# Mutational analysis of a minibinder against an ERAP1-like C-terminal domain

The target is a bacterial ERAP1-like C-terminal domain-containing protein. Its binding site is mostly helical, with neighbouring loops, and mixes charged side chains with hydrophobic and aromatic ones. The binder is a 92-residue helical minibinder. All structures and outcomes described here are computed, and none is measured.

Target sequence: MLERTLTRTISGEIRTQDAPFLVSAILGNVYGRELAWAFVKTNWEKMDQMFPKQGLRRMCGGIVSLATPELERDVRDFFTTRKIDLGGKTLDQYLEQLRIAVTVRERDSRALRAYLDGYR

Starting binder: MSQREIIDEIVELFKEIIDVAGSNQDTEKIAKKIVKKVENVKGYASRDFAKEILRGVIMRIKKLIKEVKNPKKKKFYKLHRDAYERALKALS

Each variant is compared with the parent sequence, meaning the best design at that point. Mutations always refer to the binder.

## 1. K33E

K33E is expected to weaken binding greatly. Binder Lys33, in helix 2, has no stable contact with the target, yet reversing its charge leaves the complex without a reliable pose. The contacts do not explain this, and the parent sequence is kept.

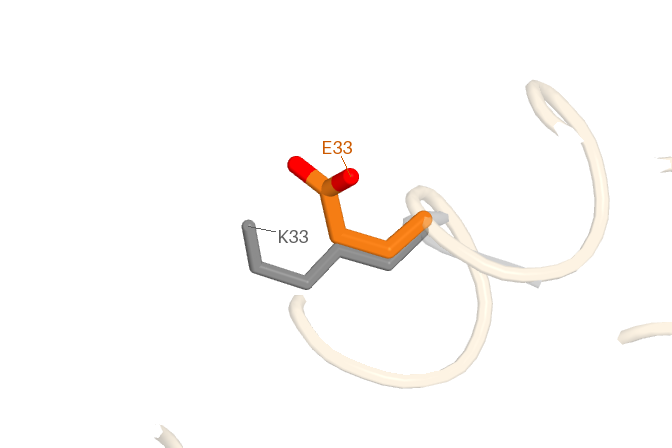
K33E overlaid on the parent pose, with the old side chain gray and the new one orange; target residues, blue in the close-ups, are too distant to appear. Throughout, dashed lines are the polar contacts of just the one model drawn; the discussion ignores those that don't recur across predictions.

## 2. D19F + F49Y

With D19F + F49Y, predicted affinity falls sharply. In the parent sequence, Asp19 in helix 1 forms a salt bridge with target Arg105, and Phe49 in helix 3 rests against target Tyr119. The variant cannot be placed with confidence and is discarded. Phenylalanine cannot keep the salt bridge, a plausible cause, although the added hydroxyl at position 49 may also matter.

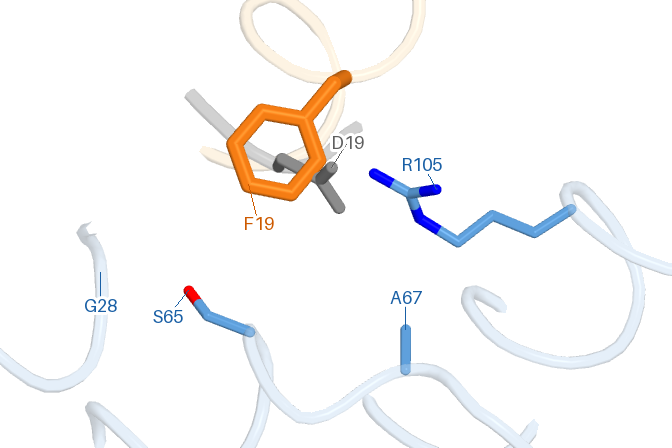
D19F overlaid on the parent pose, near target Gly28, Ser65, Ala67 and Arg105.

## 3. D8Q + E52A

As for D8Q + E52A, the binder ends up binding far worse in the model. Asp8 in helix 1 pairs with target Arg113, while Glu52 in helix 3 lies against target Tyr119. Glutamine removes the charge from the first contact, and alanine removes most of the side chain from the second. Either could explain why no dependable pose emerges, and neither is retained.

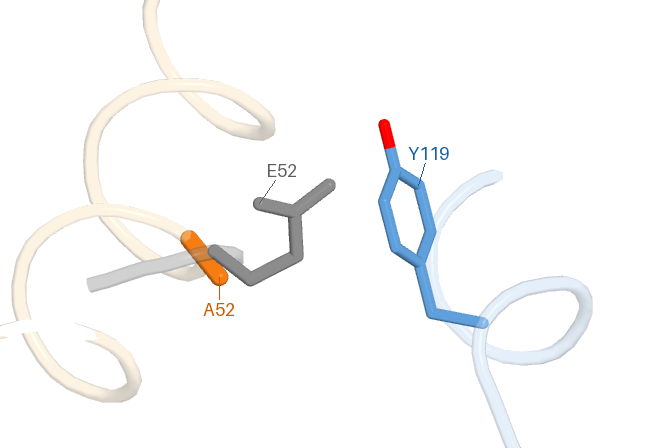
E52A overlaid on the parent pose, beside target Tyr119.

## 4. K42L + R60M

K42L + R60M likely makes the binder tighter. Position 42, in helix 2, has no persistent target contact with either residue. In helix 3, Arg60 packs against target Leu112, whereas Met60 also reaches Ala111 and Tyr115, though binder Phe49 loses target Tyr119. A flexible nonpolar chain plausibly suits this hydrophobic patch, but its contribution cannot be separated from that of Leu42. Both mutations enter the parent sequence.

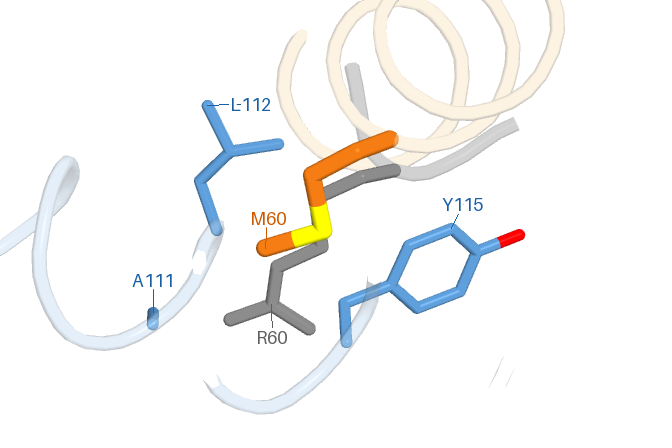
R60M with target Ala111, Leu112 and Tyr115.

## 5. I7R + K15N

Predicted affinity after I7R + K15N stands below that of the parent sequence. In helix 1, Ile7 packs against target Arg113 and Leu116, while Arg7 instead hydrogen-bonds to the Leu116 backbone. Asn15 removes the positive charge that Lys15 holds near target Arg105 and hydrogen-bonds to target Ser109. These polar gains may not repay the lost hydrophobic packing, and the pair is dropped.

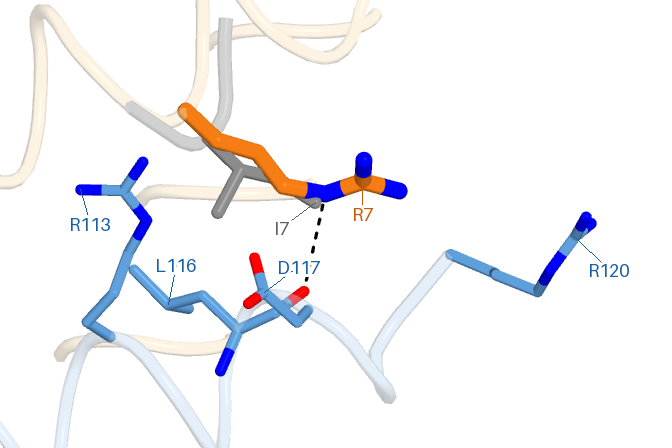
I7R with target Arg113, Leu116, Asp117 and Arg120.

## 6. E52R

Against the target, the E52R variant is predicted to perform on par with the parent sequence. Glu52 here touches target Tyr119 and forms a salt bridge with target Arg120. Arg52 still packs against Arg120 and hydrogen-bonds to its backbone, which may offset the lost charge pair. The parent sequence keeps its glutamate.

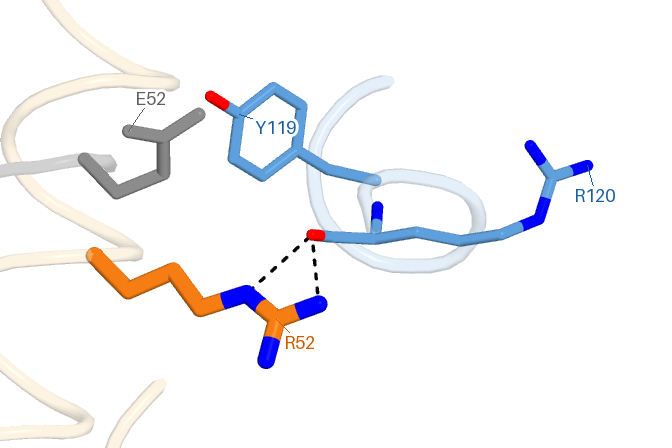
E52R with target Tyr119 and Arg120.

## 7. F14L

F14L is expected to weaken binding severely. The ring of Phe14, in helix 1, lies across target Val104, Ser109 and Leu112, and with leucine the binding mode becomes uncertain. Since leucine is also hydrophobic, the size and flat shape of the ring appear to matter. Phe14 stays.

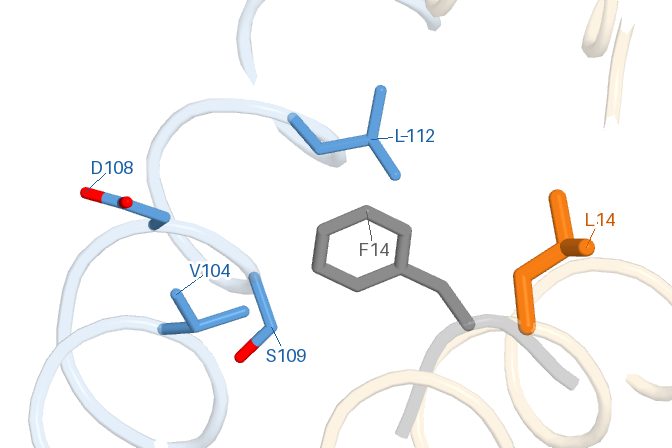
F14L overlaid on the parent pose, with target Val104, Asp108, Ser109 and Leu112.

## 8. K15E + M59L

Through K15E + M59L, modelled affinity falls steeply. Glutamate might seem a better neighbour for target Arg105 than lysine, but Glu15 forms no salt bridge and keeps only the contact with target Ser109. In helix 3, Met59 grazes target Tyr115, and Leu59 grazes Tyr115 and Tyr119. Binder Asn70 also loses its hydrogen bond to target Glu96. The lost packing of Lys15 against Arg105 may contribute, though neither mutation is isolated. Both are set aside.

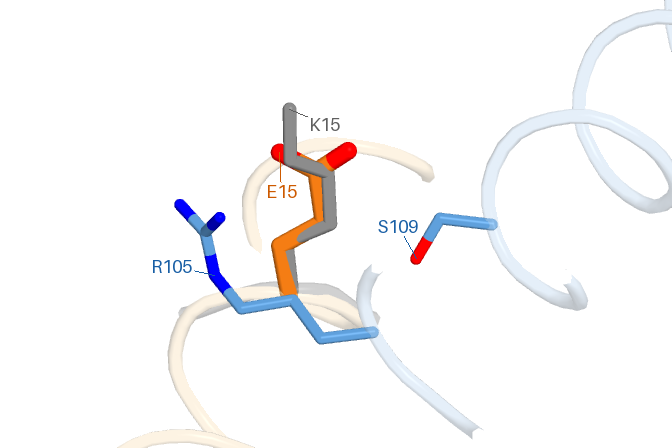
K15E with target Arg105 and Ser109.

## 9. D8A + G56S

As for D8A + G56S, the binder is predicted to bind worse. Ala8 gives up the salt bridge to target Arg113. Ser56 in helix 3, like the glycine before it, only brushes target Tyr115, Leu116 and Tyr119, while binder Val57 loses Leu116. Both variants lacking Asp8 fare worse, which suggests that its charge is useful, although each carries a second mutation. The parent sequence is unchanged.

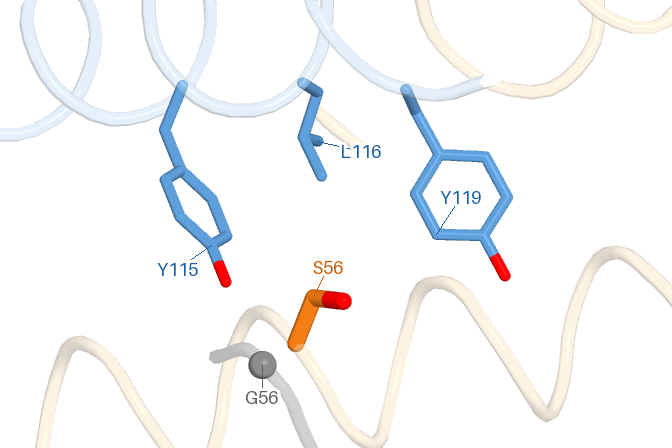
G56S with target Tyr115, Leu116 and Tyr119.

## 10. Y44F + M60R

Y44F + M60R likely yields a tighter binder than the parent sequence. Position 44, in helix 2, makes no lasting target contact before or after. The restored Arg60 packs against target Ala111 and Leu112 and now forms a salt bridge with target Asp108. The pose shifts: binder Phe14 and Ile18 leave target Val104, while binder Glu16 and Gln25 reach target Tyr31 and Asn29.

Both directions of the exchange at position 60 have thus accompanied a predicted gain, each alongside a helix 2 mutation, so neither residue is shown to be superior. Both mutations are carried forward.

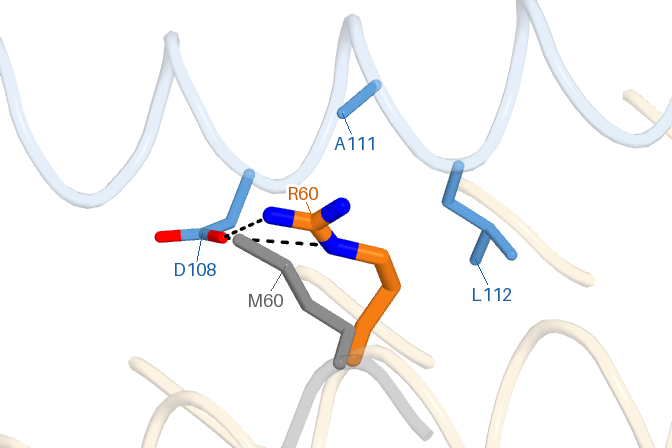
M60R with target Asp108, Ala111 and Leu112, the old binder overlaid on the new pose.

## 11. Q25L

Computed affinity after Q25L stands far below that of the parent sequence. Gln25, in a binder loop, packs against target Asn29 and hydrogen-bonds to the backbone of target Val30. The leucine side chain cannot make that bond and loses steady contact. The binder shifts, and its Glu16 and Glu52 lose hydrogen bonds to target Tyr31 and Tyr115. Gln25 seems to anchor the pose, and it is kept.

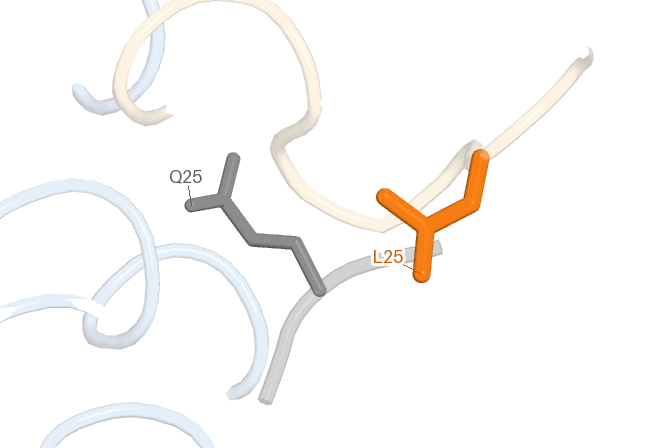
Q25L, with the old binder overlaid on the new pose and no target residue near enough to draw.

## 12. M59T

The M59T variant is predicted to perform far worse than the parent sequence. Met59 now packs against target Tyr115, which the shorter threonine scarcely reaches. The pose moves, and the bond between binder Glu16 and target Tyr31 is lost. A long, unbranched side chain probably suits this position, consistent with the earlier Leu59 variant. Methionine remains.

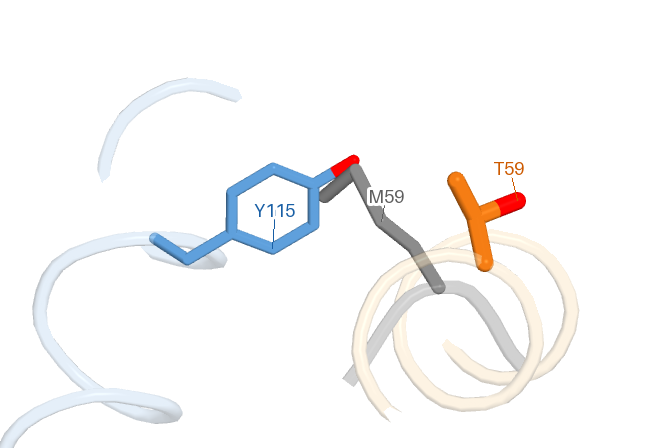
M59T with target Tyr115, the old binder overlaid on the new pose.

## 13. N24S + I53L

N24S + I53L is expected to weaken binding markedly. Asn24, in the binder loop, shares a backbone hydrogen bond with target Gly28, which Ser24 does not maintain. In helix 3, Leu53 meets target Leu116 just as Ile53 does. The binder moves, losing contacts with target Asn29, Tyr31 and Tyr115. An altered loop conformation is one explanation, but the new shape at position 53 could also move the binder. Neither mutation is adopted.

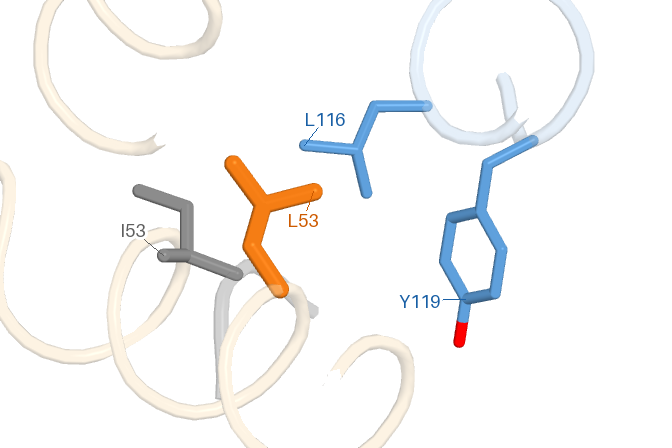
I53L with target Leu116 and Tyr119, the old binder overlaid on the new pose.

## 14. A87I

With A87I, predicted affinity rises. Position 87, in helix 4, has no stable target contact as either residue, and the only gain at the interface is packing of binder Glu16 against target Tyr31. The larger side chain may stabilise the binder's own fold, but the contacts do not establish this. Ile87 joins the parent sequence.

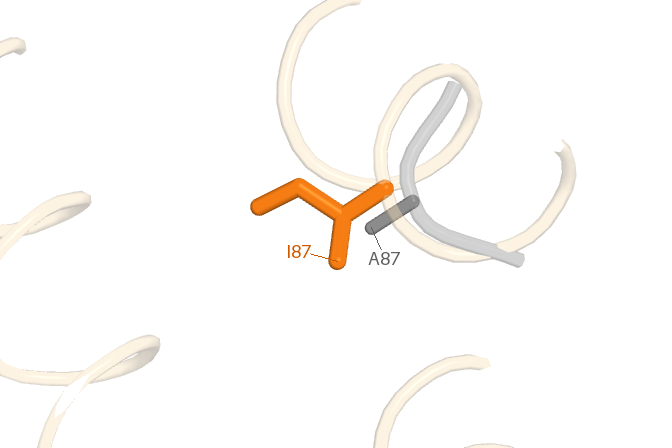
A87I, with no target residue close enough to be shown.

## 15. D19E + V20A

As for D19E + V20A, the modelled binder ends up binding much worse. Asp19 now forms salt bridges with target Arg33 and Arg105, and both it and Val20 pack against target Val30. The variant has no trustworthy pose and is discarded. Glutamate keeps the charge but may place it too far out, while alanine offers less hydrophobic surface. Their effects cannot be separated.

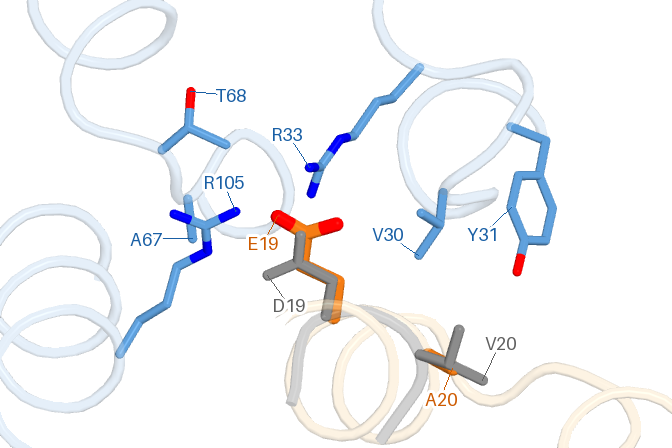
D19E and V20A overlaid on the parent pose, with target Val30, Tyr31, Arg33, Ala67, Thr68 and Arg105.

## 16. F14Y + E52D

F14Y + E52D likely leaves the binder neither tighter nor looser. Tyr14 preserves the ring's packing against target Asp108, Ser109 and Leu112 and adds a hydrogen bond to Asp108. Asp52, like Glu52, hydrogen-bonds to target Tyr115 and packs against it and Tyr119. The loss of the backbone bond between binder Asn24 and target Gly28 may offset any gain. The parent sequence is retained.

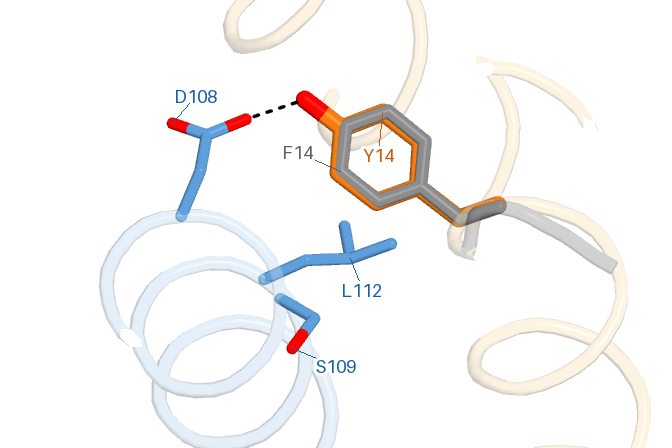
F14Y with target Asp108, Ser109 and Leu112.

## The final design and the requirements of the site

The best design is variant 14, which has a confidently modelled interface and is predicted to bind far better than the starting binder. It differs by K42L + Y44F + A87I, none of which makes steady contact with the target, so their effect is presumably indirect.

Final binder: MSQREIIDEIVELFKEIIDVAGSNQDTEKIAKKIVKKVENVLGFASRDFAKEILRGVIMRIKKLIKEVKNPKKKKFYKLHRDAYERILKALS

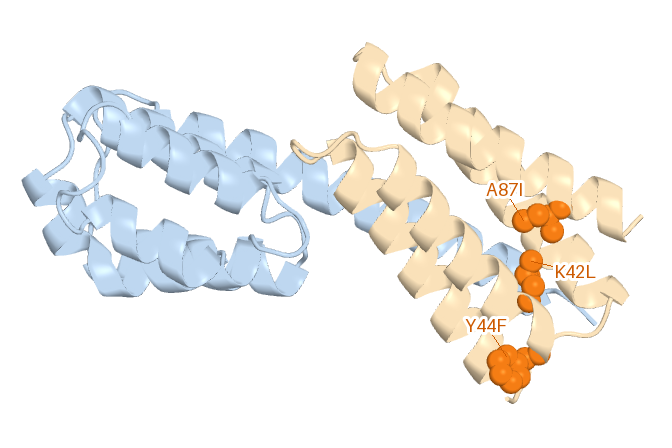
The final complex, with the target pale blue, the binder pale orange and side chains that differ from the start as orange spheres.

The predictions favor a hydrophobic face against target Leu112 and Leu116, supplied by binder Ile7, Ile10, Phe14, Ile53 and Val57. Position 14 appears to need an aromatic ring, and position 59 a long methionine reaching target Tyr115. Around this face, the favored designs pair Asp8 with target Arg113, Asp19 with target Arg33 and Arg105, and Arg60 with target Asp108, although methionine also serves at position 60. Binder Glu16, Val20, Asn24 and Gln25 hold the target segment from Gly28 to Tyr31, with the polar side chain of Gln25 the best supported. Position 52 tolerates either charge.

The predictions argue against shrinking the side chains at positions 14 and 59, making position 25 hydrophobic, or reversing the charge of Lys33. Less certainly, because the evidence comes from paired mutations, they also disfavor replacing Asp8 or Asp19, or exchanging Lys15 simply because it lies near a like charge.